Q: The target is an antibiotic biosynthesis monooxygenase from an Alphaproteobacteria bacterium, and the binder is a nanobody.

Target: MGGEPMLIVTGEIEIDPAAAEALRAAALPMMEATAREPGCRFYRFYQDVGRPGVFRVYEEWESQADLDAHMTTPHMAEWRRALGEIGVRRRQVRILSGATVREL

Starting nanobody: QVQLQESGGGLVQAGGSLRLSCKASGIVFSITIMTWYRQAPGKERELVALILRSGITYTVDSVKGRFTISRDNVQNTVYLEMNNLKPEDTAVYYCNAYDRSKKRQYWGQGTQVTVSS

Predicted complex (target, then binder):
Amino acid sequence: MGGEPMLIVTGEIEIDPAAAEALRAAALPMMEATAREPGCRFYRFYQDVGRPGVFRVYEEWESQADLDAHMTTPHMAEWRRALGEIGVRRRQVRILSGATVREL
Amino acid sequence: QVQLQESGGGLVQAGGSLRLSCKASGIVFSITIMTWYRQAPGKERELVALILRSGITYTVDSVKGRFTISRDNVQNTVYLEMNNLKPEDTAVYYCNAYDRSKKRQYWGQGTQVTVSS
């Protein structure tokens, strides 16, 4: 089964729950713009059902070069500014490589 | 302590315009997010638009193109320009401020907007 190496980027961002609406609002245009990037296979934020201030990002990228380009986009810069104003209590986001995909 | 006072609501015919204001007073330097919410009878309060101190804005799809949020840092006032109003925009509109340093929200008492058909 030949295929391109896929990168998975996933992790948690924790904020003050009082700012959750602002994070949801900022995340919508971030997801929309990122979905148009070359090599973006999937990009979504999810809110933890039991911890309203905790959000998980899940991303799939075709290559490291595509992910590197993503980090320099104007919408990524805007996202970083929004996070600074919201205030991040904790962040752990990791790149996972070497995964293969098969359907269940 | 931050206090918020909304003004500018009222009765307007469909297709009309209103400008809401929310003046913040007290210690406002750590307020980073100002948000307009609205609540119609029998519905949950919903976000309408927000503005960051940097000037970045977000507006929900249902009012996009008709409502514009803006901010005057000299007067510590946030505005909601509402154009082409529809009966479904009828609601109490609330101003909300988030203080990042205190990790606390502040709410105004609300201003009624009524759009007649």

How does the starting design sit?

A: Numbering runs sequentially along each chain, without an antibody scheme. The nanobody's CDR1 and CDR2 lie against two helical stretches of the target, around Ala22 and Glu85, and both loops hydrogen-bond to Glu85. CDR3 reaches the target's loop residues Asp16, Ala18, Ala19 and Gly87. These structures and the effects of every mutation are computational predictions, not measurements.

Q: What does R53H do?

A: Arg53 in CDR2 hydrogen-bonds through its backbone to target Glu85. Histidine is predicted to impair binding, so the starting design remains the running best. The mutant has no reliable placement, but losing a positive charge near the glutamate may be the cost.

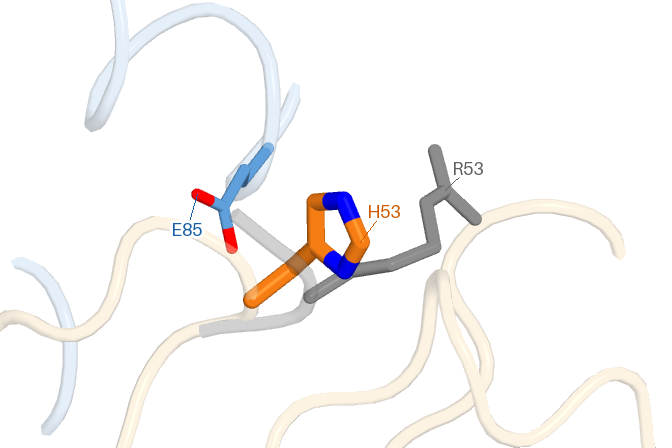
R53H beside target Glu85, with the old side chain gray, the new one orange and target residues blue. Dashes in these pictures mark polar contacts in a single prediction; the text follows the consensus of the predictions, so the two can differ.

Q: And L52N, next door?

A: Leu52 rests against target Ala82 and Glu85. With asparagine, predicted binding is much weaker. Its contacts are uncertain, though a small polar amide probably covers this helical surface poorly.

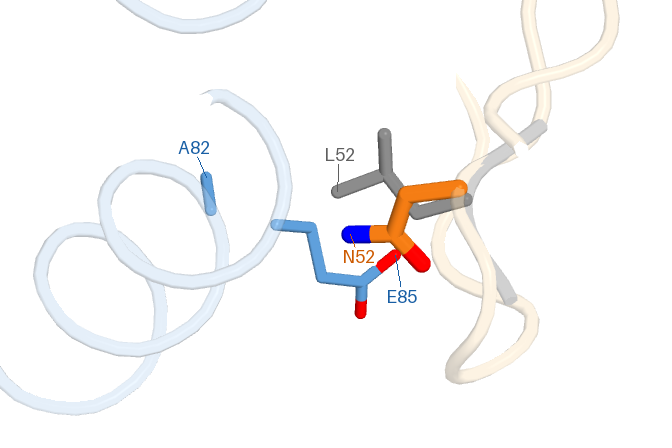
L52N overlaid on the earlier design's pose, with target Ala82 and Glu85.

Q: What about R53N with Y98F?

A: Arg53 has its backbone bond to target Glu85, while Tyr98 in CDR3 hydrogen-bonds to target Asp16 and touches Ala18 and Ala19. The pair is predicted to be harmful. It removes a positive charge and a hydroxyl, and either could matter, but there is no dependable structure to consult.

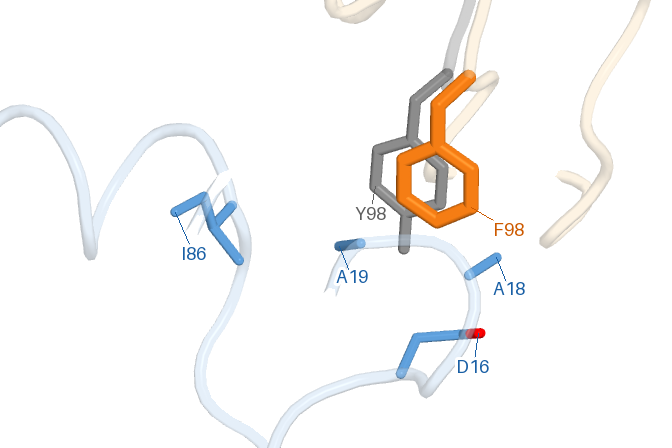
Y98F with target Asp16, Ala18, Ala19 and Ile86.

Q: How does S54D fare?

A: Ser54 in CDR2 hydrogen-bonds to target Glu85 through both backbone and side chain. Aspartate is predicted to be very damaging. Its position is unresolved, but an acid in place of the hydroxyl would likely repel the glutamate.

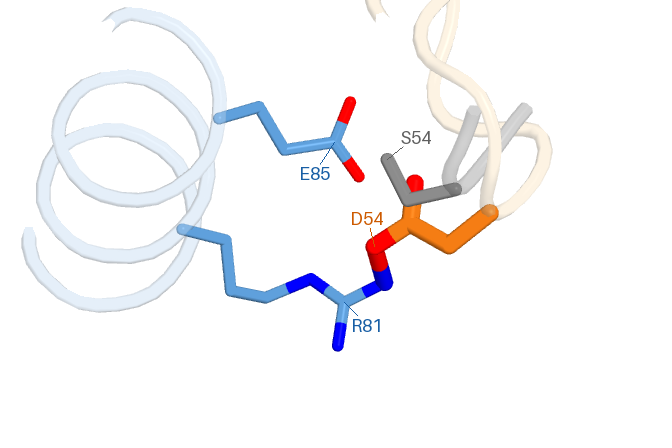
S54D with target Arg81 and Glu85.

Q: What happens with R53T?

A: This again replaces the arginine whose backbone bonds to target Glu85. The modelled interaction gets weaker, and no clear binding arrangement emerges. Threonine has the same backbone groups, so the lost charge or length is a plausible cause.

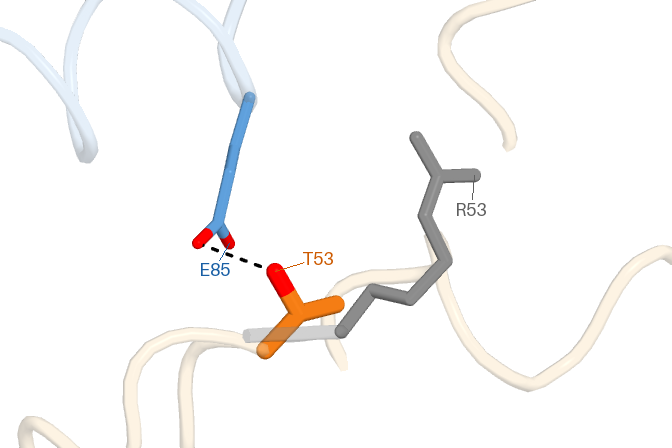
R53T beside target Glu85.

Q: And Y98N?

A: The nanobody's Tyr98 lies across target Asp16, Ala18 and Ala19, hydrogen-bonding to the aspartate. Asparagine is predicted to be damaging. The new contacts cannot be read reliably, but it is probably too short to replace the ring's coverage.

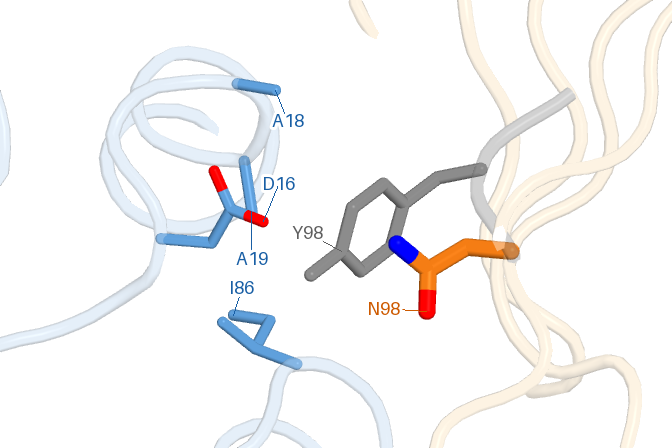
Y98N with target Asp16, Ala18, Ala19 and Ile86.

Q: What does I56R do?

A: Ile56 in CDR2 leans on target Glu78. Arginine is predicted to impair binding. Although a salt bridge looks possible on paper, no trustworthy pose supports one. Compact nonpolar packing may suit this spot better.

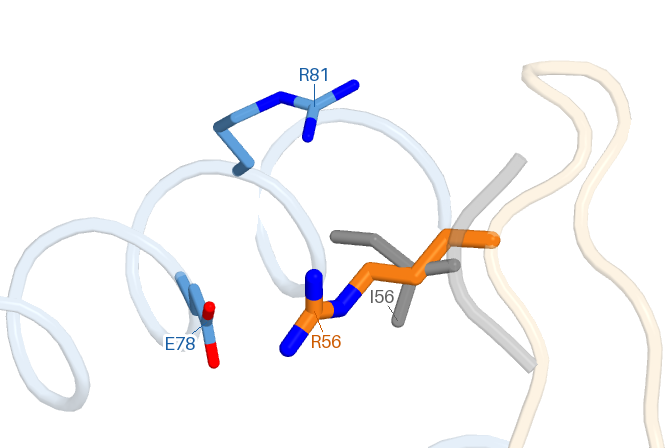
I56R with target Glu78 and Arg81.

Q: How about L52E with K103N?

A: Leu52 touches target Ala82 and Glu85, and Lys103 in CDR3 touches target Asp16. Predicted binding is far weaker, with no settled pose. Putting an acid beside target Glu85 is a likely problem, though the two mutations' shares cannot be separated.

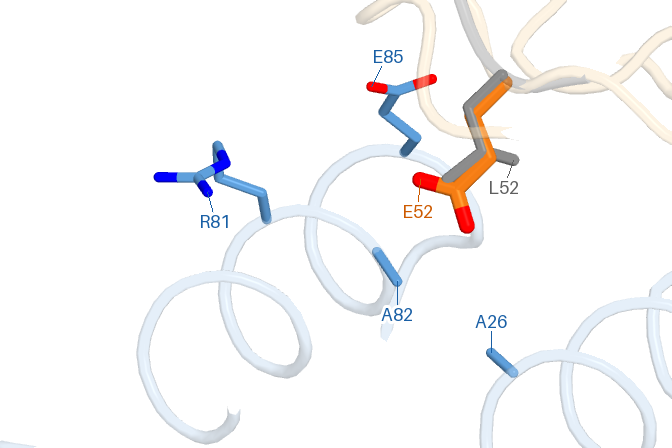
L52E overlaid on the earlier design's pose, with target Ala26, Arg81, Ala82 and Glu85.

Q: What about I33M?

A: Ile33 in CDR1 sits against the target's nonpolar Ala22 and Ile86. Methionine is predicted to be very harmful, leaving the starting design as the running best. The mutant's geometry is uncertain, but the result suggests that isoleucine's branched shape matters as well as its hydrophobicity.

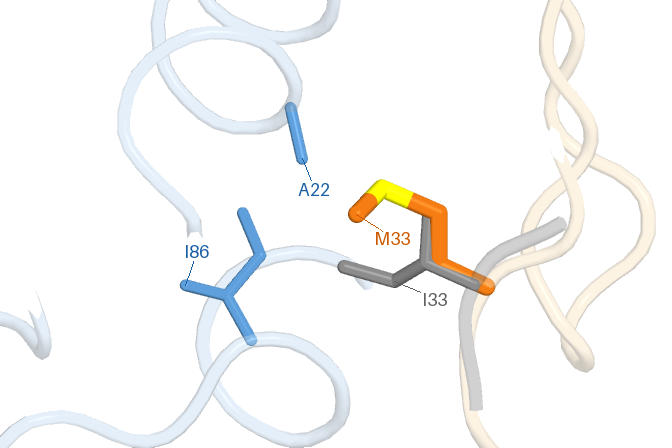
I33M with target Ala22 and Ile86.

Q: And L52F?

A: The nanobody's Leu52 contacts target Ala82 and Glu85. Phenylalanine is predicted to improve binding, and this mutant becomes the running best. The ring keeps both contacts and adds target Ala22, Ala26 and Ile86. It probably fills a largely nonpolar space between the helices that leucine only partly occupies.

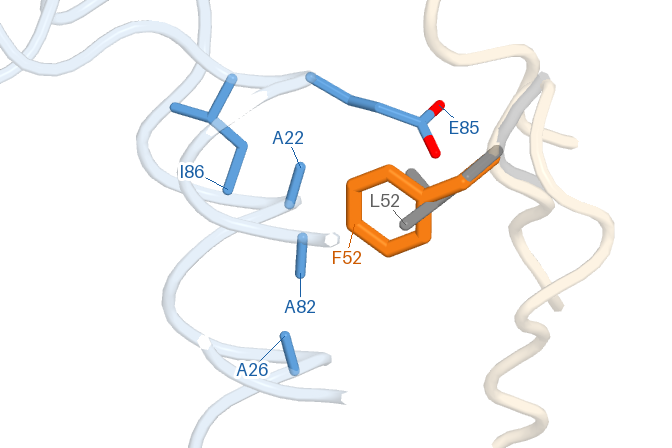
L52F with target Ala22, Ala26, Ala82, Glu85 and Ile86.

Q: With Phe52 carried forward, what does R53I do?

A: Arg53 still offers its backbone to target Glu85. With isoleucine, the modelled interaction gets weaker. Ile53 keeps that bond, and both it and nanobody Ile33 now touch Glu85. However, nanobody Thr32 loses its hydrogen bond and packing with Glu85, and Arg100 loses contact with target Gly87. Those losses and the missing charge may outweigh the gains.

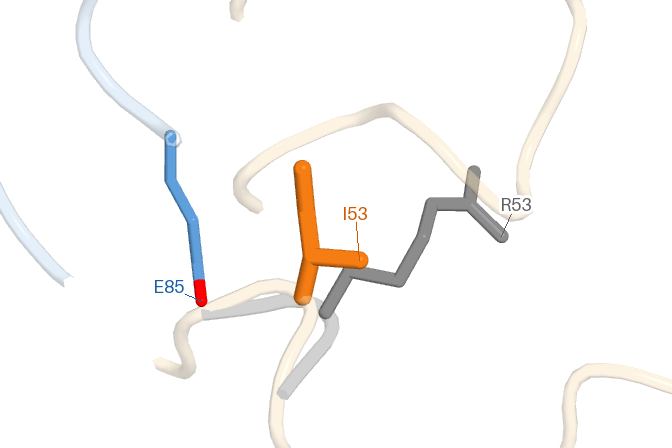
R53I beside target Glu85.

Q: How does I33G fare?

A: The nanobody's Ile33 spans target Ala22 and Ile86. Glycine is predicted to impair binding severely. No reliable complex results, but removing the side chain would plausibly leave a cavity and loosen the loop.

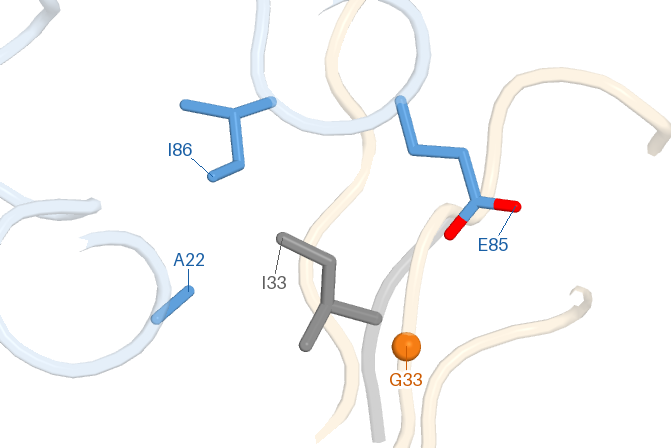
I33G with target Ala22, Glu85 and Ile86.

Q: What about V28I together with R53I?

A: Val28 in CDR1 has no consistent target contact, and Arg53 has its backbone bond to target Glu85. The combination is predicted to be damaging. Ile28 also makes no lasting contact, while Ile53 keeps the bond and presses on Glu85. The same nanobody Thr32 and Arg100 contacts disappear as with R53I alone, suggesting that R53I is responsible.

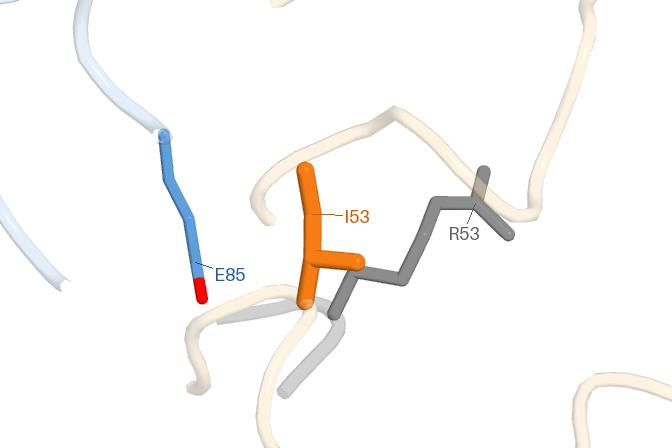
R53I beside target Glu85.

Q: And R53K?

A: Arg53's one contact is that backbone bond to target Glu85. Lysine is predicted to be advantageous and joins Phe52 in the running best. The bond is unchanged, so the contacts do not explain the gain. A long, positive side chain near the glutamate would account for arginine and lysine faring better than the alternatives, though not for lysine's lead.

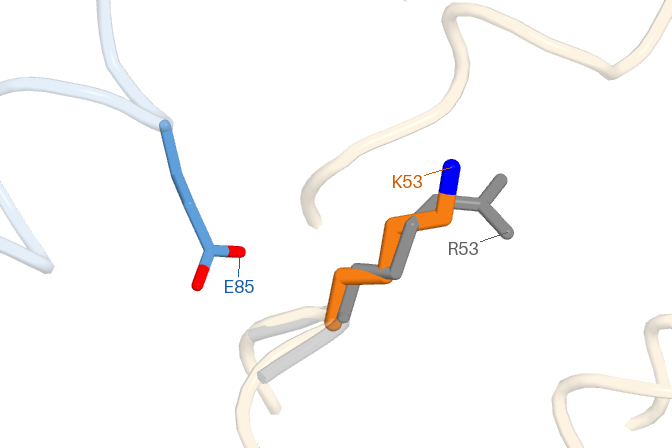
R53K beside target Glu85.

Q: What does F52Y do?

A: The nanobody's Phe52 nestles among target Ala22, Ala26, Ala82, Glu85 and Ile86. With tyrosine, predicted binding is much weaker, so phenylalanine stays. The mutant cannot be placed with confidence, but its hydroxyl may find neither room nor a hydrogen-bond partner there.

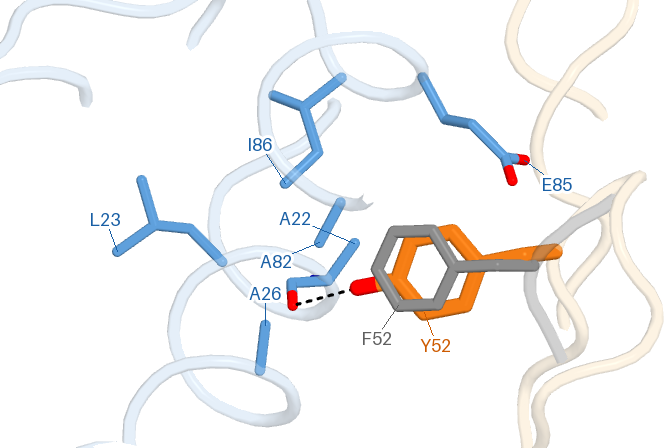
F52Y with target Ala22, Leu23, Ala26, Ala82, Glu85 and Ile86.

Q: How about R100K with K103E?

A: Both are in CDR3. Arg100 hydrogen-bonds to the backbone of target Gly84 and lies along Glu85, Ile86 and Gly87. Lys103 touches target Asp16 and Arg89, the latter also positive. The pair is predicted to be helpful, and both enter the running best. Lys100 keeps arginine's contacts, while Glu103 forms a salt bridge with target Arg89 but stays against the negative Asp16. Turning repulsion from Arg89 into attraction may explain the gain, although neither mutation is tested alone.

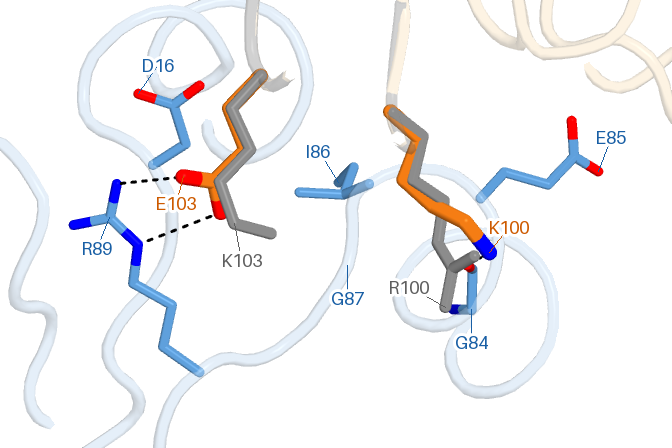
R100K and K103E with target Asp16, Gly84, Glu85, Ile86, Gly87 and Arg89.

Q: And F52L with K100Y?

A: In the running best, Phe52 touches target Ala26, Ala82, Glu85 and Ile86. Lys100 bonds to the backbone of target Gly84 and contacts the next three residues. The modelled interaction gets far weaker, and neither mutation is kept. Leu52 reaches only target Ala82 and Glu85, while Tyr100 loses the hydrogen bond and merely grazes Gly84, Glu85 and Ile86. Nanobody Gln105 also loses its bond to the backbone of target Ala18. New contacts from nanobody Leu47 and Leu50 to target Glu21, and from Ile56 to target Ala26, apparently do not compensate. Both mutations may contribute.

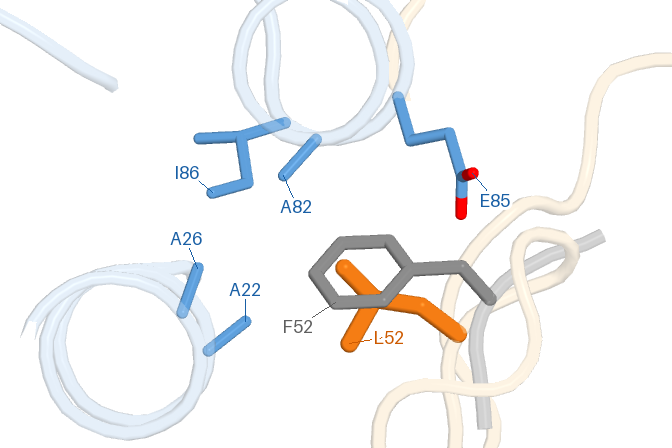
F52L with target Ala22, Ala26, Ala82, Glu85 and Ile86.

Q: Which design is best overall?

A: The one carrying L52F, R53K, R100K and K103E, whose predicted binding is much stronger than the starting design's and whose interface is confidently modelled.

Its sequence: QVQLQESGGGLVQAGGSLRLSCKASGIVFSITIMTWYRQAPGKERELVALIFKSGITYTVDSVKGRFTISRDNVQNTVYLEMNNLKPEDTAVYYCNAYDKSKERQYWGQGTQVTVSS

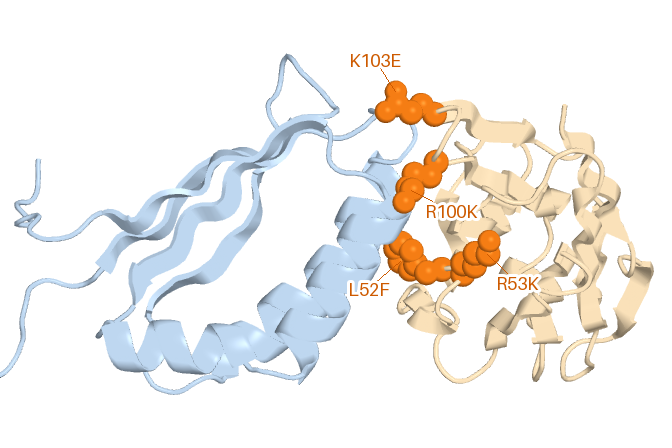
The whole final complex, with the target pale blue, the nanobody pale orange and side chains that differ from the start as orange spheres.

Q: What does this target want from a binder?

A: The predictions favor a closely fitted nonpolar core, with binder Phe52 between the helices and Ile33 against target Ala22 and Ile86. Around it, binder Thr32, Lys53 and Ser54 hydrogen-bond to target Glu85, with a long positive side chain preferred at 53, and Ile56 rests on target Glu78. In CDR3 they favor Tyr98 over target Asp16 and, as a pair, Lys100 at the backbone of target Gly84 and Glu103 beside target Arg89.

They disfavor polar groups at binder position 52, even tyrosine's hydroxyl, and acids close to target Glu85. Methionine or glycine at 33, shorter neutral residues at 53, arginine at 56 and asparagine at 98 are also expected to weaken binding.